A nanobody against a Marinomonas reductase

The surface that this nanobody covers is made mostly of loops, bordered by a short helix and parts of several strands. It mixes nonpolar side chains with charged ones and exposed backbone. It belongs to CDP-6-deoxy-L-threo-D-glycero-4-hexulose-3-dehydrase reductase from Marinomonas, of which the sequence here may be a single domain. All structures and binding outcomes that follow are computed, not measured.

The target sequence is: MNMNNKRISLQQGTSEKHFPATEESILEVLIAHSVPIKHACQNGTCGICLTPLITGEIDYGSRQPRGLSDKEQAAGYFLPCIAKCKTDIRIGPPKVKVHR

The starting nanobody is: QVQLVESGGGLVQTGDSLRLSCAASGRLDSIAIMGWFRQAPGKERELVAAIRLIDGDTYYADFAKGRFTISRDNAKNMLYLRMSSLKPEDTAVYYCAAIEPVPSGGTLRNLYYWGQGTQVTVSS

Predicted complex (target, then binder):
């Protein structure tokens, strides 16, 4: 199994938790560590997994973040369900939006 | 196109408080996050605290929690870091940063704008 050696740091309230990135999406890593995050489509369409990116870079690969509006991107949000770490990242608590 | 000018650093003693200031100017409409980073000699630059401009949410590194407070004056485009209970390990150059999210070829990058840095030295 290929470890990409990147770290995900999650700020929740007054605590910060750290998880190793894997070959799976950031969503899968968060779910595997019991982080509360809502998800539905898991293909970037609905945007329910919306999460703040504080520092670092992510890669959507060939996927398109269709559920991420231009305003959300400009405010520093991303979609973990189709994203992998390109660098160590620091994220805030996942936001919830109602898909229409 | 973003200019950041830090001030307020200096030599202080263990247990002292200090407030850093950062004046921001230029094209700020694309900036999502402002923050403070620090770099001690021989170490990599590390996040101290950040604030998301759209909603005011704050984020702190573990070493900063309970001791440091980031705040922002929107009307003056000023960013502050109030540091209390300073320790010798807080000795570093402190940098103001503005962070612009930029999509590029299937990635989402953060483009950083940096100030010149201000030295904080904490003696025992």
């Amino acid at each position: 199994m290929n470890m990409n050696n990147k770290r995900i740091s999650l700020q929740q309230g007054t605590s910060e938790k750290h998880f190793p990135a894997t070959e799976e999406s950031i969503l899968e890593v968060l779910i595997a560590h019991s982080v509360p995050i809502k998800h539905a489509c898991q293909n970037g369409t609905c945007g329910i997994c919306l999460t703040p990116l504080i520092t670092g870079e992510i890669d959507y690969g060939s996927r398109q973040p269709r559920g991420l509006s231009d305003k959300e991107q400009a405010a520093g949000y991303f979609l973990p369900c189709i994203a992998k770490c390109k660098t160590d990242i620091r994220i805030g608590p996942p936001k919830v939006k109602v898909h229409r | 196109q973003v200019q950041l000018v830090e001030s307020g650093g200096g030599l202080v003693q263990t247990g002292d408080s200090l407030r850093l200031s950062c004046a921001a100017s230029g094209r700020l409409d694309s900036i999502a996050i402002m923050g403070w980073f620090r770099q001690a000699p021989g170490k990599e630059r590390e996040l101290v605290a950040a604030i998301r401009l759209i909603d005011g949410d704050t984020y702190y590194a573990d070493f900063a929690k309970g001791r440091f407070t980031i705040s922002r004056d929107n009307a003056k485009n000023m960013l502050y870091l109030r540091m209390s209970s300073l320790k010798p390990e807080d000795t570093a150059v402190y940098y103001c940063a503005a962070i612009e999210p930029v999509p590029s070829g299937g990635t989402l990058r953060n483009l950083y704008y940096w100030g010149q840095g201000t030295q904080v030295t904490v003696s025992s």

Numbering runs sequentially along each chain, not by an antibody scheme. The binder's CDR3 follows the target from Gly56 to Tyr60 and reaches the helix at Gln73. Its CDR2 faces the target's Gln11, Ile54, Tyr77 and Lys95. Every change is made in the binder, and each trial is compared with the parent, the best design up to that point.

Trial 1 combines p.Pro101Thr, p.Thr107Asn and p.Leu108Ser, and is predicted to bind far worse. In the parent, Pro101 rests on the target's Ala74, Thr107 on its Asp59 and Lys86, and Leu108 on its Ile58 and Gln73. The variant cannot be placed reliably, so its contacts are unknown. Lost nonpolar surface is a plausible cause, and the starting design remains the parent.

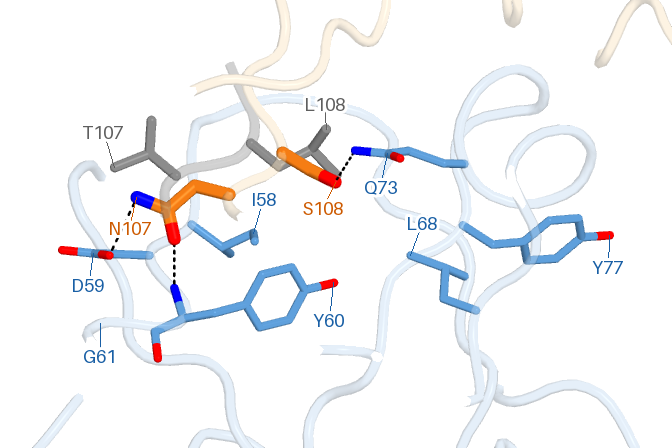
Changes p.Leu108Ser and p.Thr107Asn near target Ile58, Asp59 and Gln73, with old side chains gray, new ones orange and target residues blue. Only one of the repeated predictions is pictured each time, with dashes for its possible hydrogen bonds; only those that persist from model to model count as bonds in the text.

Trial 2 makes p.Tyr59Val, p.Ile99Asn and p.Tyr112Leu, and the model finds binding much less likely. The parent's Tyr59 spans the target's Gln11, Ile54 and Gly92, while Ile99 and Tyr112 only graze the region around target Thr55. No dependable complex emerges. Removing the broad ring at position 59 is the natural suspect, although it is not tested alone.

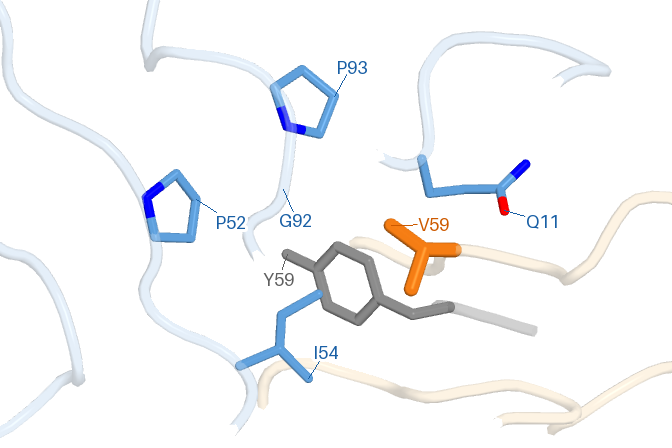
Change p.Tyr59Val beside target Gln11, Ile54 and Gly92.

Trial 3, with p.Pro101Thr, p.Thr107Leu and p.Leu108Asp, is predicted to bind far worse. Again the model settles on no arrangement. Aspartate would put a charge where leucine lies against the target's Ile58, which is usually costly, but this trial and the first also share the loss of the binder's Pro101.

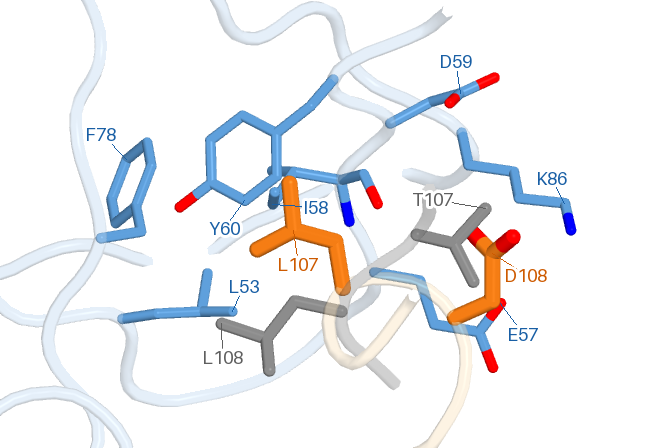
Changes p.Leu108Asp and p.Thr107Leu, laid onto the parent's pose, near target Ile58, Asp59 and Lys86.

Trial 4 makes p.Pro103Leu and is predicted to bind far better. Proline at this CDR3 position touches the target's Gln73, whereas leucine keeps that contact and extends to the target's Tyr60. Nearby, the binder's Pro101 gains a backbone hydrogen bond to target Gln73 and its Leu108 reaches target Leu53, although Thr107 leaves target Asp59. A longer nonpolar side chain meeting an aromatic residue probably seats the loop more fully. This design becomes the parent.

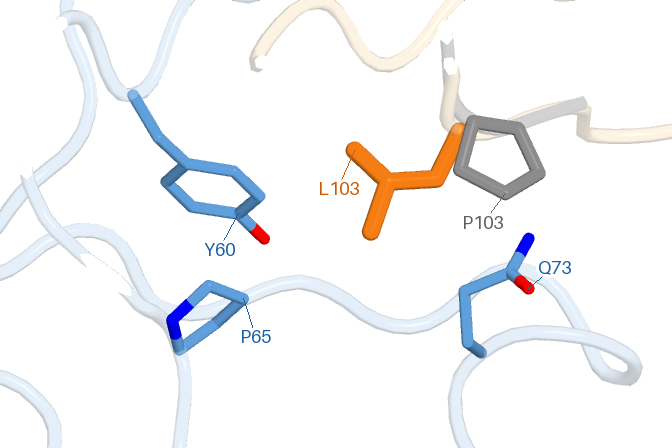
Change p.Pro103Leu with target Tyr60, Pro65 and Gln73.

Trial 5 introduces p.Ile54Val, and predicted binding is about the same. Both side chains at this CDR2 position lie against the target's Ala75, so the extra carbon of isoleucine seems dispensable. The binder's Tyr59 picks up a contact with target Gly92, but the change is not kept.

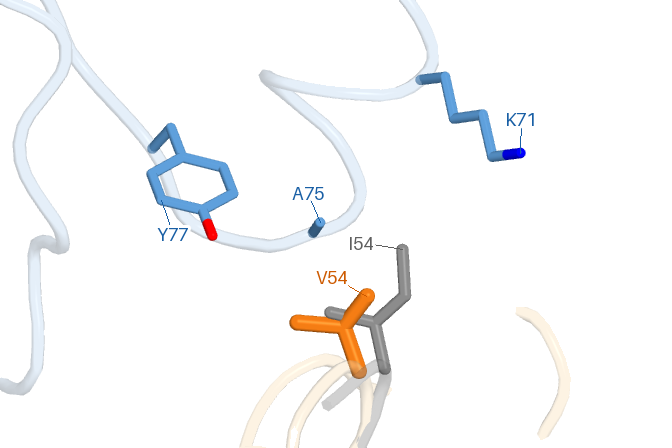
Change p.Ile54Val near target Ala75 and Tyr77.

Trial 6 introduces p.Asp57Trp and is much less likely to bind, by the model. Aspartate forms a salt bridge with the target's Lys95; tryptophan instead spreads over the target's Gln11, Ile54, Gly92 and Pro93. The binder's Tyr59 gains contact with target Arg90, but Arg52 loses its hydrogen bonds to the backbone of target Leu53 and Ala75, and Asp55 its bond to target Tyr77. The added surface apparently fails to repay the disturbance to CDR2's polar contacts.

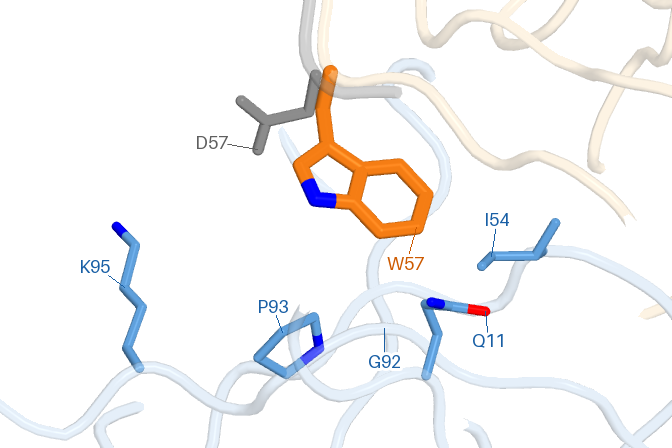
Change p.Asp57Trp among target Gln11, Ile54, Pro93 and Lys95.

Trial 7, p.Asp55Trp, is predicted to bind worse. The hydrogen bond from aspartate to the target's Tyr77 gives way to simple contact with that residue. The binder's Arg52 takes over the bond to Tyr77 while releasing the backbone of target Leu53, and Pro101 leaves target Gly76. Extra bulk, or the loss of negative charge near the target's Lys95, may account for the decline.

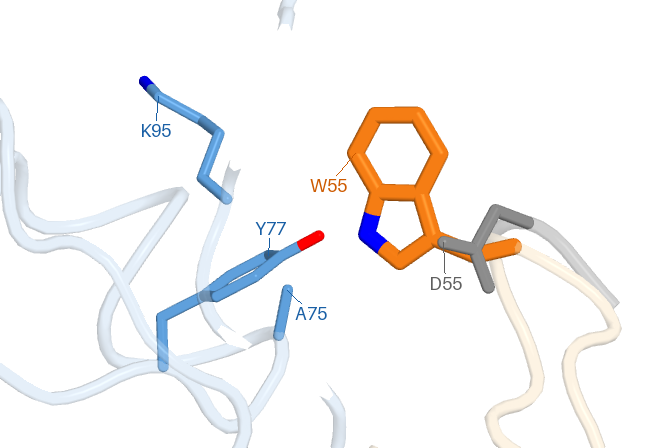
Change p.Asp55Trp near target Ala75, Tyr77 and Lys95.

Trial 8 joins p.Asp55Glu, p.Asp57Pro and p.Tyr59Ser, and predicted binding is far worse. Glu55 only brushes the target's Tyr77, and Pro57 trades the salt bridge to target Lys95 for contact with target Pro93. Ser59 hydrogen-bonds to the target's Gln11 but falls short of its Ile54. CDR2 thus gives up polar and nonpolar contacts together, and their shares in the result cannot be separated.

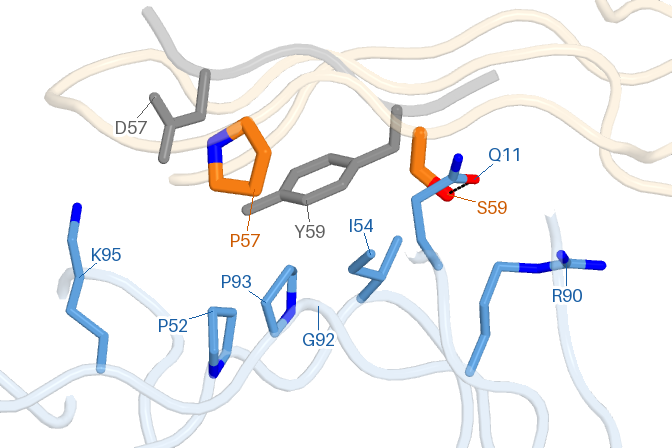
Changes p.Tyr59Ser and p.Asp57Pro near target Gln11, Ile54, Pro93 and Lys95.

Trial 9 makes p.Thr58Ser, leaving predicted binding essentially unchanged. Neither side chain has a lasting contact with the target, so removing a methyl group here costs the interface little. The parent is retained.

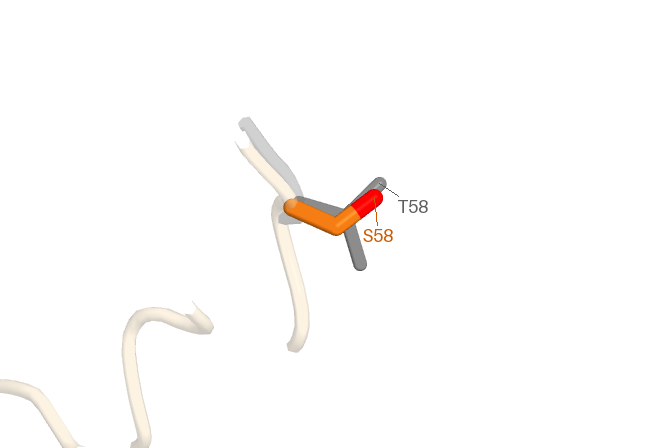
Change p.Thr58Ser, with no target residue near enough to be drawn.

Trial 10 brings together p.Arg52Val, p.Gly106Met and p.Asn110Thr, and is less likely to bind, by the model. Met106 preserves the backbone hydrogen bond to the target's Tyr60 and adds contact with its Tyr60, Gly61, Arg63 and Gln64. Thr110 still bonds to target Gly56 and touches target Leu53 and Thr55. Valine, however, cannot reproduce the bonds from Arg52 to the backbone of target Leu53 and Ala75. That loss may outweigh the gains in CDR3.

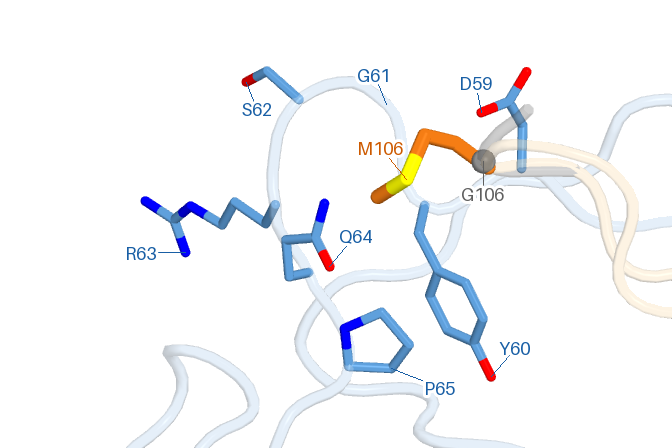
Change p.Gly106Met along target Tyr60, Gly61, Arg63 and Gln64.

Trial 11 combines p.Arg52Lys, p.Tyr59Gly and p.Leu108Phe, and is predicted to bind far worse. The model offers no trustworthy complex. Lysine lacks arginine's spread of hydrogen-bond donors, glycine removes the ring that covers target Gln11 and Ile54, and phenylalanine may crowd the space among target Leu53, Ile58 and Gln73. Any of these could be responsible.

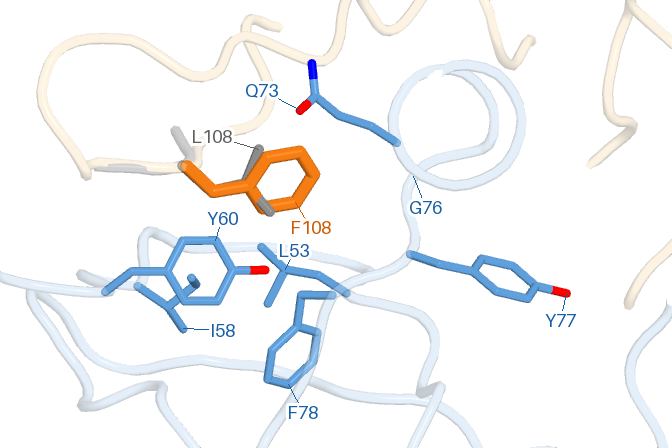
Change p.Leu108Phe among target Leu53, Ile58, Tyr60 and Gln73.

Trial 12 makes p.Leu103Ile, and the model finds binding much less likely. Isoleucine keeps the contact with the target's Gln73 but misses its Tyr60, as proline does in the starting design. The two isomers are similarly hydrophobic, so shape probably decides the matter: leucine branches farther from the backbone and can present its tip to the tyrosine.

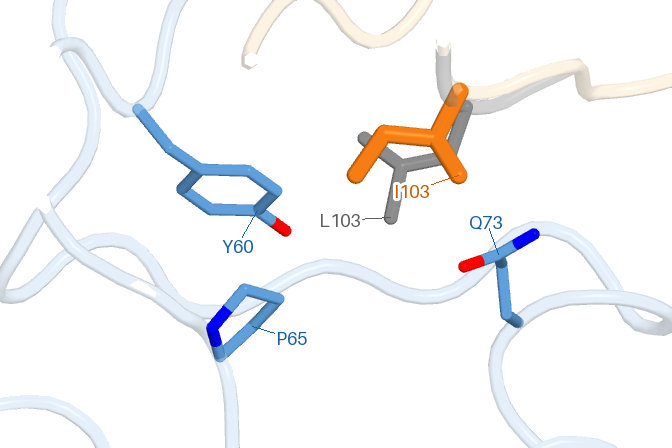
Change p.Leu103Ile with target Tyr60, Pro65 and Gln73.

Trial 13, carrying p.Ser30Gly, p.Leu108Ile and p.Tyr112Ile, is predicted to bind worse. Ile108 retains the backbone bond to target Ile58 and the contacts with target Leu53 and Ile58, but exchanges the target's Gln73 for its Tyr60 and Phe78. Positions 30 and 112 lose their faint contacts, and framework Lys65 loses its bond to the backbone of target Thr14. These scattered shifts do not single out a cause.

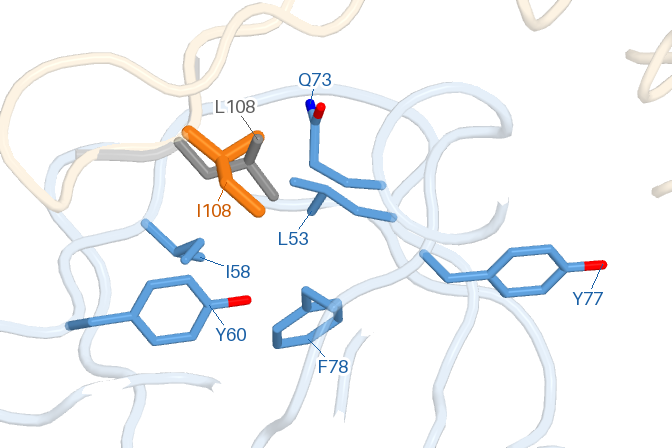
Change p.Leu108Ile among target Leu53, Ile58, Gln73 and Phe78.

Trial 14 makes p.Thr58Tyr, p.Arg109Leu and p.Asn110Asp, with far worse predicted binding. Tyr58 just reaches the target's Gln11. Leu109 stays against target Glu57 and removes a positive charge near target Lys86. Asp110 keeps the bond to the backbone of target Gly56 but not that to target Ile54, and the binder's Leu103 slips from target Gln73. A more negative CDR3 may be unwelcome beside the target's Glu57.

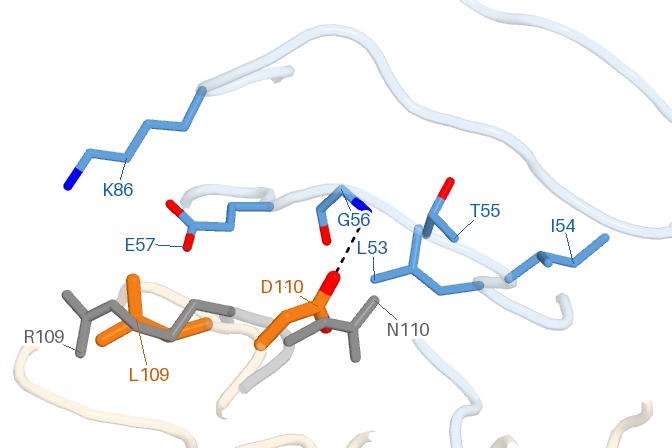
Changes p.Asn110Asp and p.Arg109Leu near target Ile54, Gly56, Glu57 and Lys86.

Trial 15 makes p.Val102Ile, p.Thr107Ile and p.Asn110Gln, and is predicted to bind better. Position 102 remains at the fringe of the target's Gln73. Ile107 touches target Asp59 as well as Lys86, perhaps using the carbon portions of those residues. Gln110 bonds to the backbone of target Gly56 but gives up target Ile54. The binder's Arg52 leaves target Leu53, meets target Ile54 and replaces Asp55 as the hydrogen-bond partner of target Tyr77. No single change can be credited, and all three pass into the new parent.

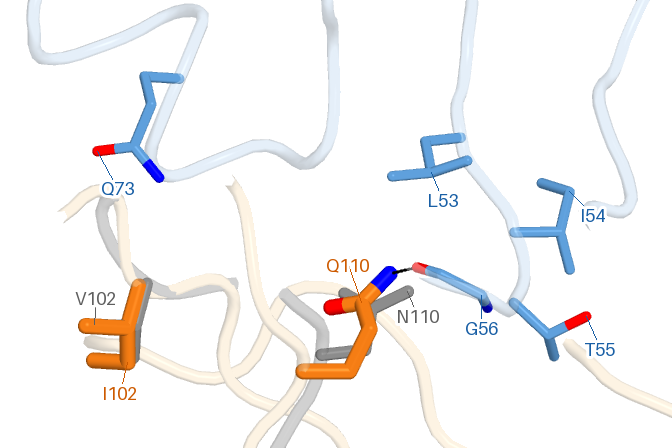
Changes p.Asn110Gln and p.Val102Ile near target Ile54, Gly56 and Gln73.

Trial 16 combines p.Ile99Phe, p.Leu103Gln and p.Arg109Ile, and is much less likely to bind, by the model. Phe99 makes firmer contact with the target's Ile54 and adds its Thr55, while Ile109 stays against its Glu57. Polar Gln103, however, only skims the target's Tyr60 and Gln73. This fits the earlier sensitivity of position 103, although losing Arg109 may also contribute.

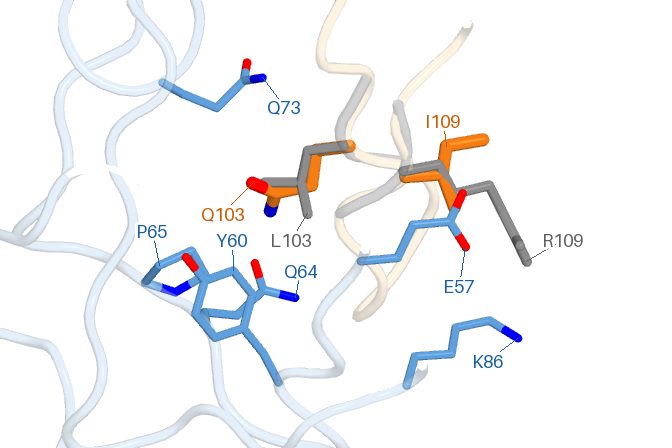
Changes p.Leu103Gln and p.Arg109Ile near target Glu57, Tyr60 and Gln73.

The best design overall is that of trial 15, carrying p.Val102Ile, p.Pro103Leu, p.Thr107Ile and p.Asn110Gln. It is predicted to bind far better than the start, and its interface is modelled with confidence.

Its sequence is: QVQLVESGGGLVQTGDSLRLSCAASGRLDSIAIMGWFRQAPGKERELVAAIRLIDGDTYYADFAKGRFTISRDNAKNMLYLRMSSLKPEDTAVYYCAAIEPILSGGILRQLYYWGQGTQVTVSS

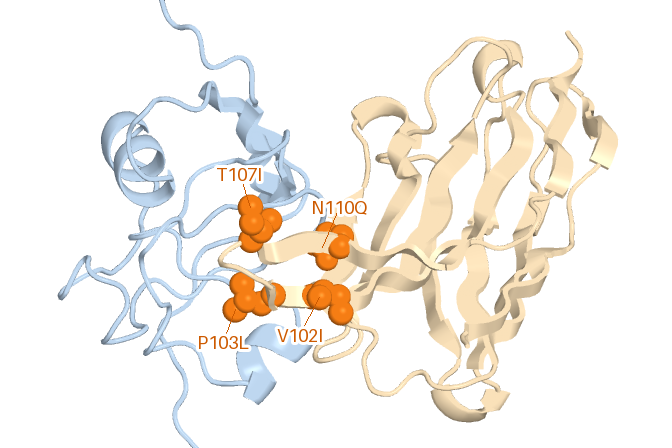
The whole final complex, with the target pale blue, the binder pale orange and side chains that differ from the start as orange spheres.

The predictions favor a CDR3 that pairs its backbone with the target and adds well-shaped nonpolar side chains. The clearest preference is for leucine at binder position 103, spanning the target's Tyr60 and Gln73. Binder Gly106 and Leu108 form backbone bonds with target Tyr60 and Ile58, and Leu108 also fills the space beside target Leu53. Ile107 and Gln110 are supported as part of a group, with position 110 bonding to the backbone of target Gly56. Arg109 is worth keeping beside target Glu57, though it is never replaced alone.

In CDR2, the predictions favor the hydrogen-bonding reach of Arg52 toward target Ala75 and Tyr77, and the ring of Tyr59 across target Gln11 and Ile54, again on evidence from combined changes. Aspartate is preferred to tryptophan at binder positions 55 and 57, even though neither aspartate holds a steady contact in the final model. Binder positions 54 and 58 tolerate slight trimming. The predictions weigh against bulk that disturbs CDR2, polar replacements for the CDR3 leucines, and treating isoleucine as interchangeable with leucine at position 103.